Design review of a minibinder against a WhiB family transcriptional regulator

The target is a WhiB family transcriptional regulator from an unclassified Bifidobacterium.

Target sequence: MNITGNQGSRTPLCRQFPRRWADRLWGLDEELTGTRTGRELARAGALICRECPVRVVCLASAIVRKDRSGILGGLSWTMRKQVTRLAALDGLQPEGSERKRTMDFARWLAAHPDAVAKARSIESRNRAFRRTAEKAAKAEDGPEAEVRSAQSALF

Starting binder sequence: MSKKLFFFFVAVIASYVYLKKMGKSKEEAKKELEELLDFANKNLGLNISKEDFDDFIDYADENITAEEYSEMSEEELKEFIKEFLEYMKKKRQ

In silico complex, binder last:
């Protein structure tokens, strides 16, 4: 990693937040895991990671280590899996020590800035799909669900 | 509007929505969110007064529900925050 400057430039932004807020914003609060509230908080943490000076190396390290915890490098586990798939399709097969694999992946990420945007776009569509499915499930639980089931072939 | 200012105010909205869901009053939330204000001024260089910070929380409380926040796009959030900043400029005149 080629970082020059004072010691603050090497510290992840998430470590510069009060601990209780950092846990909530970066998806590390276990009571919020998998909840809508947790995802709402994590969206803010992911946006803050865009400004983090170590974002690319943080993301590469998380991918190589297959770390499933929270928001790392601005991406959720699901989004990190999409980035991993994109890299594999492009022929990236990291080999060697964890450090070497991390730096190889970080170089690939730097050369493909669109990969992160693609992963965010996929997650945005997945969120929209979940909201539509949740609304449809609630509608099917109500009195209208019987009528709608009989008519669903038309849509 | 700078990217850091935008990201900070999005974090404030998300955290305020969370505190409301936990049953906190607006005044309790303002006190707990002072940690985020202190962070922004010390570590992000934003120089936001306590008065402006509290005005933003009042504005968010009046204008965004939890459900609306969860459904807003990044572009809609940018517009909301721009509207607040414009409101504050007029108020200070």

All structures and binding effects described here are computed predictions, not measurements.

Step 1 mutates the binder from F to M at position 39, in helix 2, where the ring rests against the target's Q16 and F17. With this mutation applied, predicted binding is enhanced, and the variant becomes the incumbent. M39 keeps those neighbours and adds target P18, while binder N43 gains a hydrogen bond to the backbone of target Q16. A flexible side chain probably follows this surface better than a rigid ring.

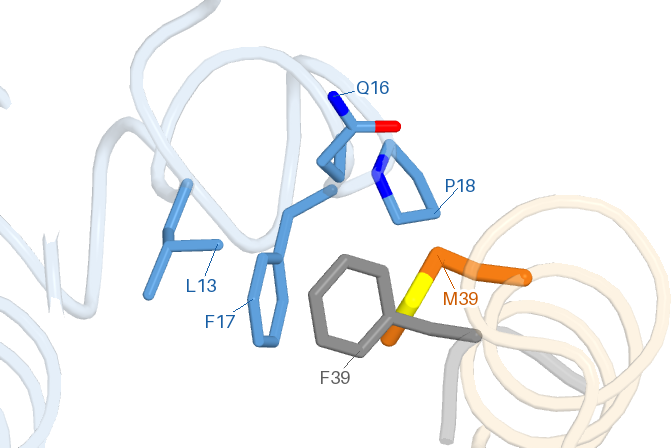
F to M at position 39, with the old side chain gray, the new one orange, and target L13, Q16, F17 and P18 blue. Dashes in these pictures mark polar contacts in a single prediction; the discussion ignores those that don't recur across predictions.

For step 2, consider L to A at position 33 and Y to I at position 69. Binder L33 lies against target W21, and Y69 makes a backbone hydrogen bond to target R43. Relative to the incumbent, predicted affinity is greatly lowered. Each replacement only grazes its former partner. Lost hydrophobic cover on W21 is a plausible cause, although the two mutations cannot be separated here.

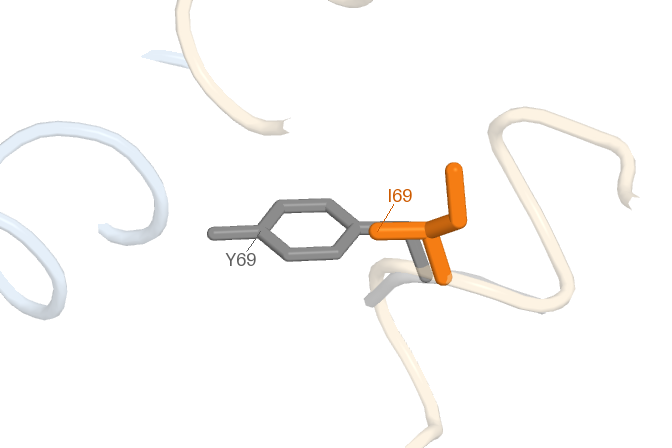
Y to I at position 69, with the old binder laid onto the new pose and no target residue near enough to draw.

Step 3 combines Y to L at position 18 with S to D at position 70. Binder Y18, in helix 1, spans target W21, R24, L32, T37 and L41, while S70 hydrogen bonds to target R36 and touches E40. For this variant, modelled affinity falls sharply. L18 loses target W21 and L32. D70 forms a salt bridge with R36 but sits near the similarly charged E40. Reduced packing and repulsion may both contribute.

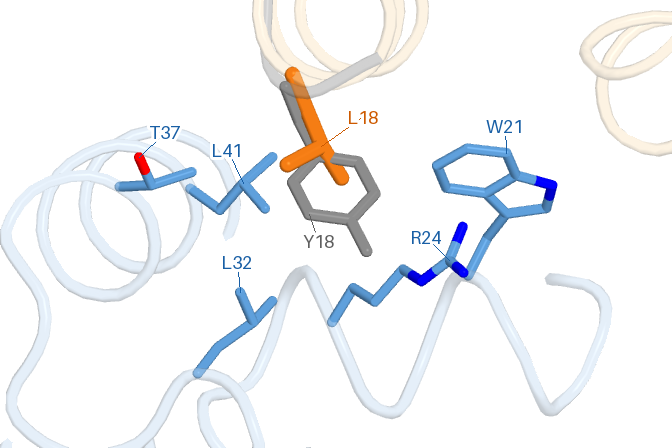
Y to L at position 18, among target W21, R24, L32, T37 and L41.

Step 4 makes F to K at position 7 and M to H at position 39. Binder F7 contacts target L13, I48 and E51, and M39 covers target Q16, F17 and P18. With both applied, binding is expected to be reduced. The new residues keep those neighbours, and H39 adds hydrogen bonds to the target backbone at Q16 and F17, although binder N43 loses its own. Putting polar groups against partly hydrophobic surfaces may cost more than the new bonds return.

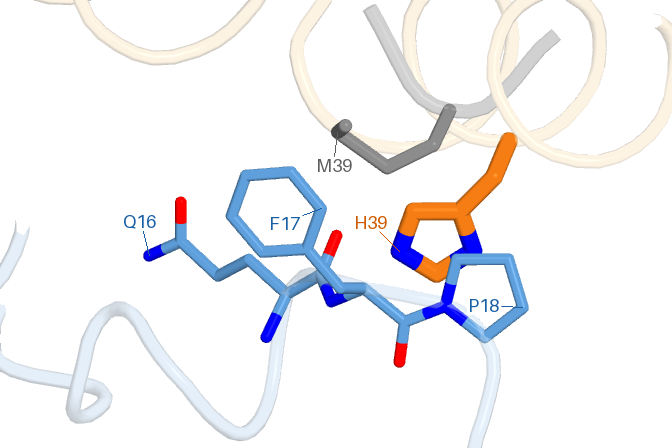
M to H at position 39, beside target Q16, F17 and P18.

In step 5, consider L to M at position 36 and S to E at position 70. Binder L36 sits on target F17 and W21, and S70 meets target R36 and E40. Computed affinity is neither clearly raised nor lowered, so the incumbent stays. M36 keeps the same partners. E70 forms a salt bridge with R36 and a backbone hydrogen bond to target R127, but binder K21 loses its salt bridge to target E40. The gains and loss may cancel.

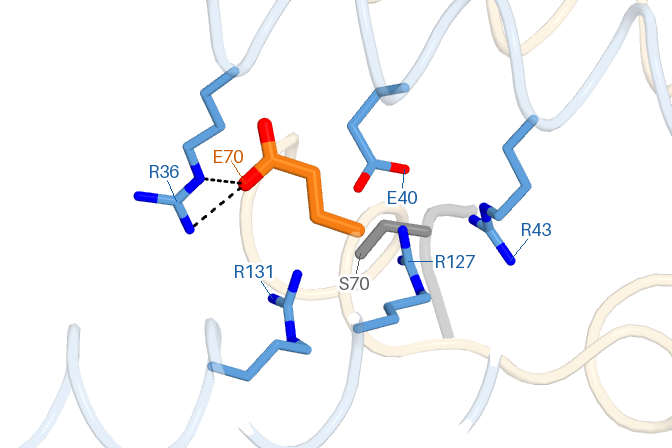
S to E at position 70, with target R36, E40, R43, R127 and R131.

Step 6 pairs M to Y at position 39 with L to D at position 77. Binder M39 lies across target Q16 to P18, while L77, in helix 5, only brushes target R43. For this pair, predicted affinity falls. Y39 covers the same patch, but binder N43 again loses its hydrogen bond, and D77 hardly reaches target R43 and L47. Restoring a ring may undo the benefit of methionine, and the new charge finds no salt bridge.

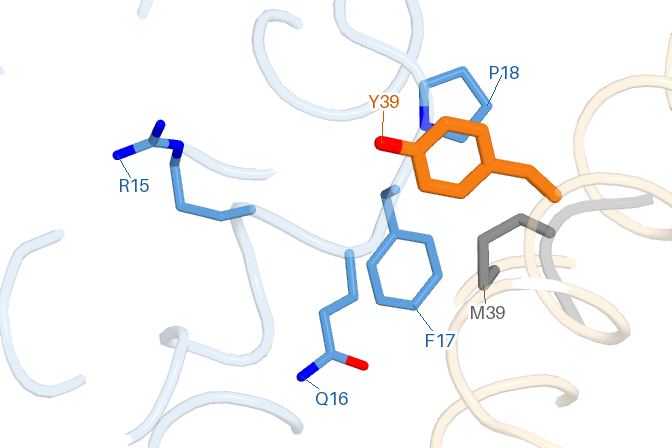
M to Y at position 39, beside target R15, Q16, F17 and P18.

Step 7 makes F to A at position 7 and L to H at position 77. Binder F7 leans on target L13, I48 and E51, and L77 has only its faint contact with target R43. With these applied, modelled binding is enhanced, and both join M39 in a new incumbent. A7 retains only I48, while H77 settles against target L47. Binder F6, V10 and E74 gain packing on target E51, I48 and R50, respectively. Removing the ring may let helix 1 seat better, but either mutation could carry the gain.

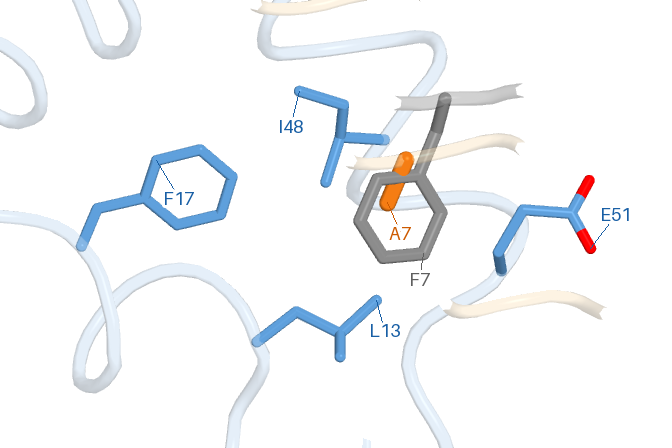
F to A at position 7, near target L13, F17, I48 and E51.

For step 8, consider K to Y at position 3 and M to L at position 39. Binder K3 touches target E51, and M39 covers target Q16 to P18. Relative to the incumbent, predicted affinity is lowered. Y3 spreads over target L13, I48, E51, C52 and P53 and hydrogen bonds to the I48 backbone, while L39 keeps methionine's neighbours. Binder Y18, however, loses target W21, so extra contact at the helix's start may come at a price farther along.

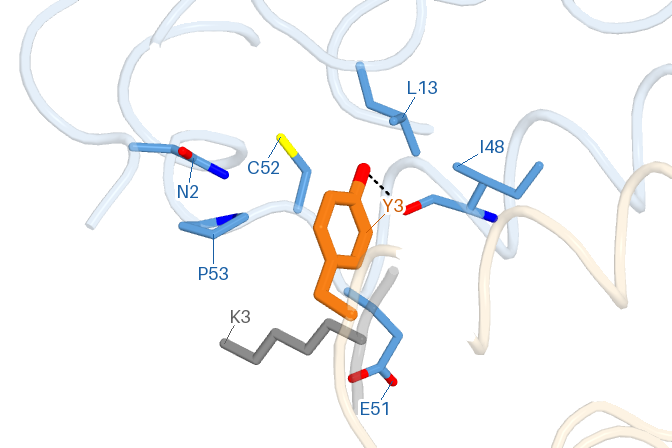
K to Y at position 3, with target L13, I48, E51, C52 and P53.

Step 9 is Y to I at position 18 alone, replacing the binder ring that touches target W21, R24, L32, T37 and L41. For this variant, computed affinity falls steeply. I18 retains only T37 and L41, and binder K21 ends up near the like charge of target R36. The short, branched side chain apparently cannot bridge the surface that tyrosine covers.

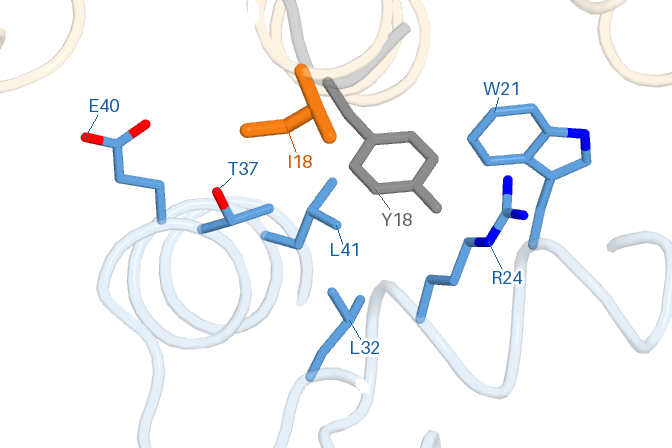
Y to I at position 18, among target W21, R24, L32, T37, E40 and L41.

Step 10 combines M to L at position 39 with E to F at position 74. Binder M39 contacts target Q16 to P18, while E74 lies against target L47 and forms a salt bridge with R50. With both applied, predicted binding is roughly maintained, and neither is kept. L39 now contacts only P18, and F74 rests on target L47, R50 and E51. Aromatic packing may make up for what is lost.

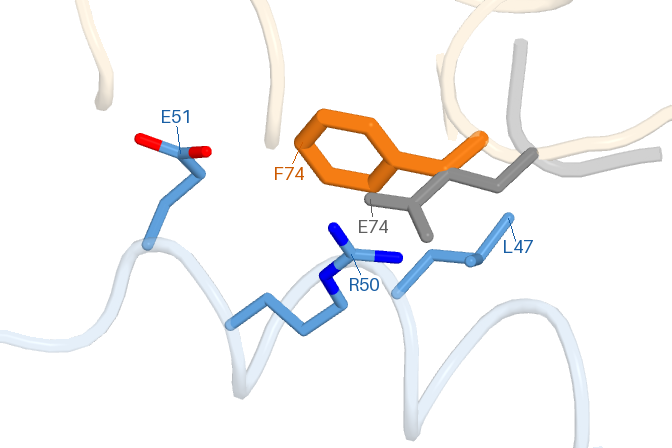
E to F at position 74, beside target L47, R50 and E51.

In step 11, consider K to L at position 4 and Y to L at position 69. Binder K4 skims target L13, and Y69 bonds through its backbone to target R43. Modelled affinity is essentially unchanged, and the incumbent stands. L4 meets target E51, while L69 trades the hydrogen bond for contact with target E40. Tyrosine seems dispensable here, which suggests that step 2 suffers from the alanine at position 33 or from isoleucine's particular shape.

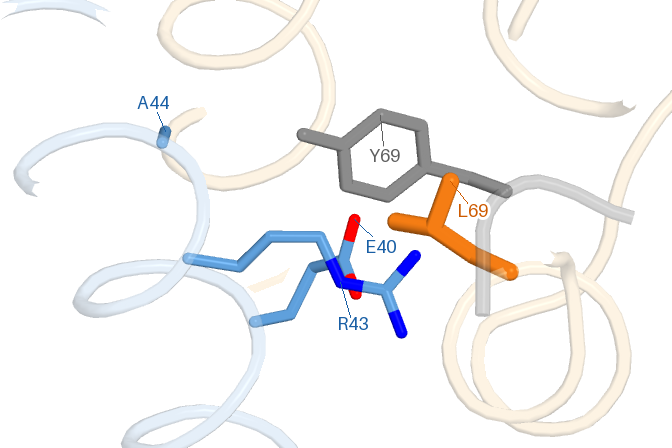
Y to L at position 69, near target E40, R43 and A44.

Step 12 is L to Y at position 44, where the binder's leucine touches target Q16. For this variant, predicted affinity stays about level, and it is not carried forward. Y44 keeps Q16, reaches target L13 and hydrogen bonds to its backbone. The added contacts bring no evident benefit, perhaps because the new bond merely replaces one with water.

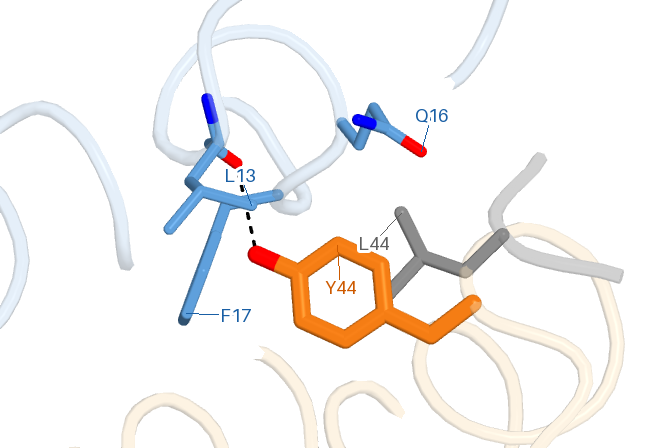
L to Y at position 44, beside target L13, Q16 and F17.

Step 13 makes A to E at position 14 and K to R at position 21. Binder A14 lightly touches target L25, L41 and A44, while K21 contacts target T37 and pairs with E40. With these applied, binding is predicted to be greatly reduced. The pose shifts: E14 hydrogen bonds to T37 but lies close to the negative E40, and R21 has no stable partner. Repulsion, crowding and the lost salt bridge are all plausible causes.

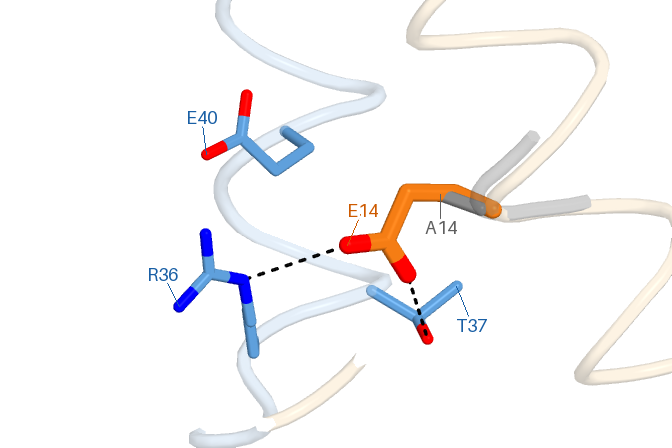
A to E at position 14, near target R36, T37 and E40, with the old binder laid onto the new pose.

For step 14, consider A to V at position 14 and V to A at position 17. Binder A14 just reaches target L25, L41 and A44, and V17 grazes target E40. Relative to the incumbent, computed affinity is lowered. V14 presses on E40 and L41, while A17 makes no lasting contact. Valine's branch may hold helix 1 away from its preferred seat, though the second mutation could also contribute.

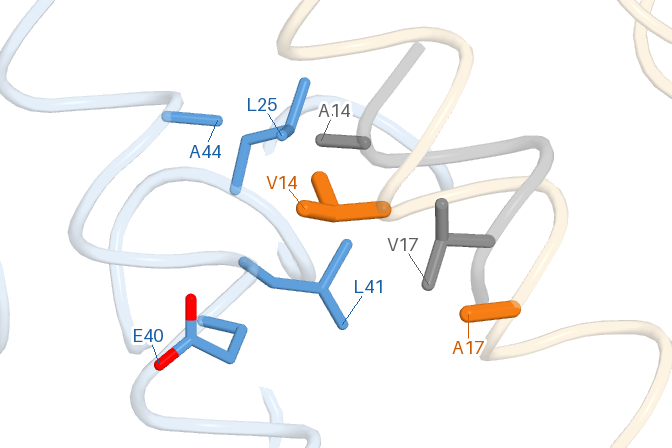
A to V at position 14 and V to A at position 17, with target L25, E40, L41 and A44.

Step 15 isolates E to F at position 74, where the binder's glutamate touches target L47 and pairs with R50. For this variant, expected affinity stays about level, and the incumbent remains. F74 lies against both residues without the salt bridge, suggesting that covering this surface serves about as well as matching its charge.

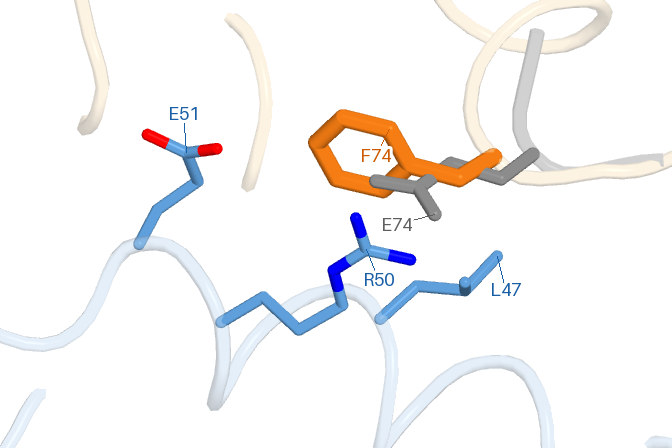
E to F at position 74, with target L47, R50 and E51.

Step 16 is A to L at position 14, replacing the binder's methyl group near target L25, L41 and A44. With this applied, modelled binding is reduced. Despite its size, L14 only skims target E40, L41 and A44. Contacts rearrange along helix 1, but much the same happens harmlessly in step 11, so that alone does not explain the result. Taken with steps 13 and 14, limited room is the likeliest reading.

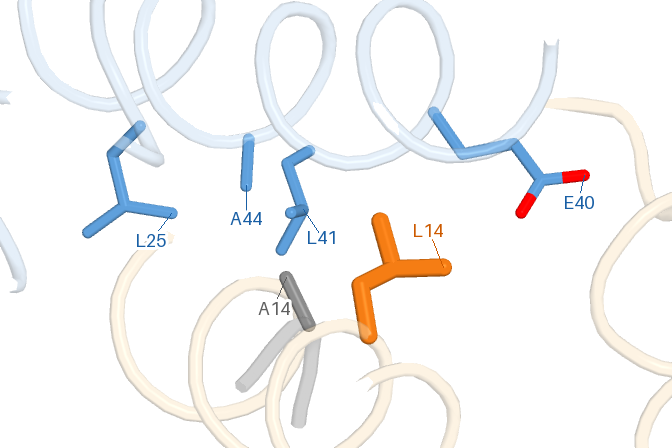
A to L at position 14, near target L25, E40, L41 and A44.

In step 17, consider S to P at position 70. The binder's serine hydrogen bonds to target R36 and, through its backbone, to R43. Predicted affinity is neither appreciably raised nor lowered, and serine is retained. P70 gives up those bonds and rests on target E40. They probably contribute little net energy, as is common for hydrogen bonds to flexible side chains.

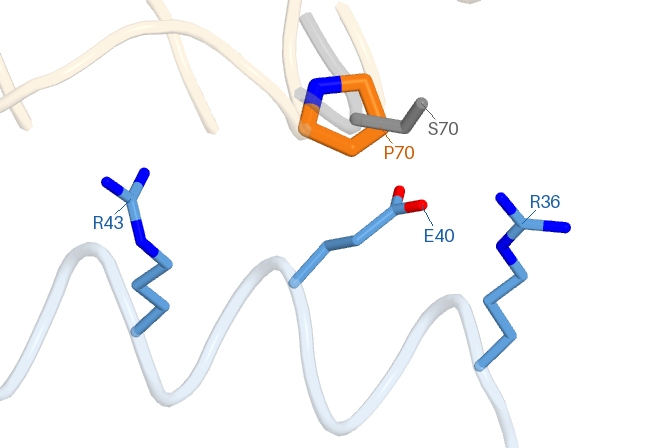
S to P at position 70, beside target R36, E40 and R43.

Step 18 pairs Y to L at position 18 with L to M at position 44. Binder Y18 contacts target W21, R24, L32, T37 and L41, and L44 touches target Q16. For this pair, computed affinity falls. M44 adds target F17, but L18 holds only R24 and L41. As in steps 3 and 9, losing the tyrosine's reach is the probable cause.

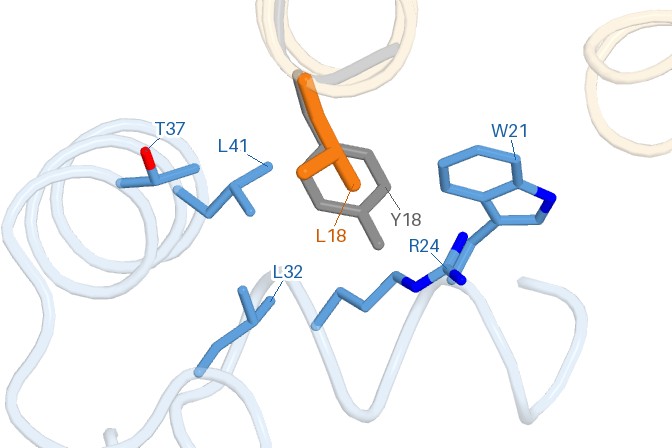
Y to L at position 18, with target W21, R24, L32, T37 and L41.

The best design overall is the incumbent from step 7, which carries F to A at position 7, F to M at position 39 and L to H at position 77. It is predicted to bind far better than the starting design, and its interface is modelled with confidence.

Final binder sequence: MSKKLFAFFVAVIASYVYLKKMGKSKEEAKKELEELLDMANKNLGLNISKEDFDDFIDYADENITAEEYSEMSEEEHKEFIKEFLEYMKKKRQ

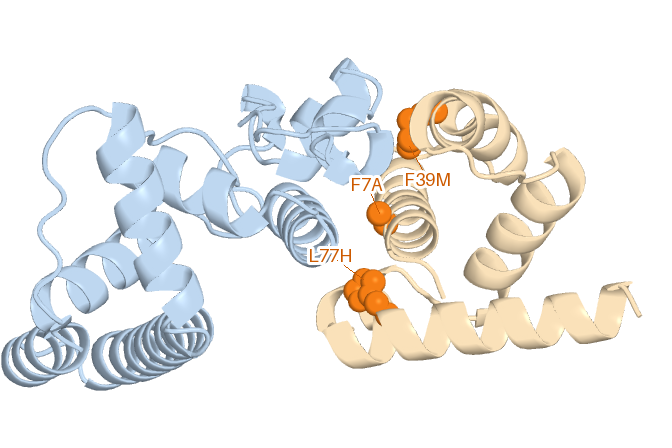
The final complex, with the target pale blue, the binder pale orange and side chains that differ from the start as orange spheres.

For this target, the predictions favor a binder whose helix 1 combines tyrosine at position 18, reaching from target W21 to L41, with a small alanine at position 14. They also favor alanine at position 7 together with histidine at position 77, facing target I48 and L47. On helix 2, flexible methionine at position 39 is preferred over phenylalanine against target Q16 to P18, and leucine is tolerated in one combination. Binder L33 and L36 give hydrophobic cover to target W21, while binder E32 and E35 form salt bridges with target R20, although their importance is untested.

Binder positions 44, 69, 70 and 74 accept some substitutions with little predicted change, and additional contacts alone are a poor guide to improvement. The predictions argue against shorter aliphatic residues at position 18 and added bulk at position 14. On the weaker evidence of paired mutations, they also discourage trimming L33, placing lysine at position 7, and bringing acidic side chains close to target E40.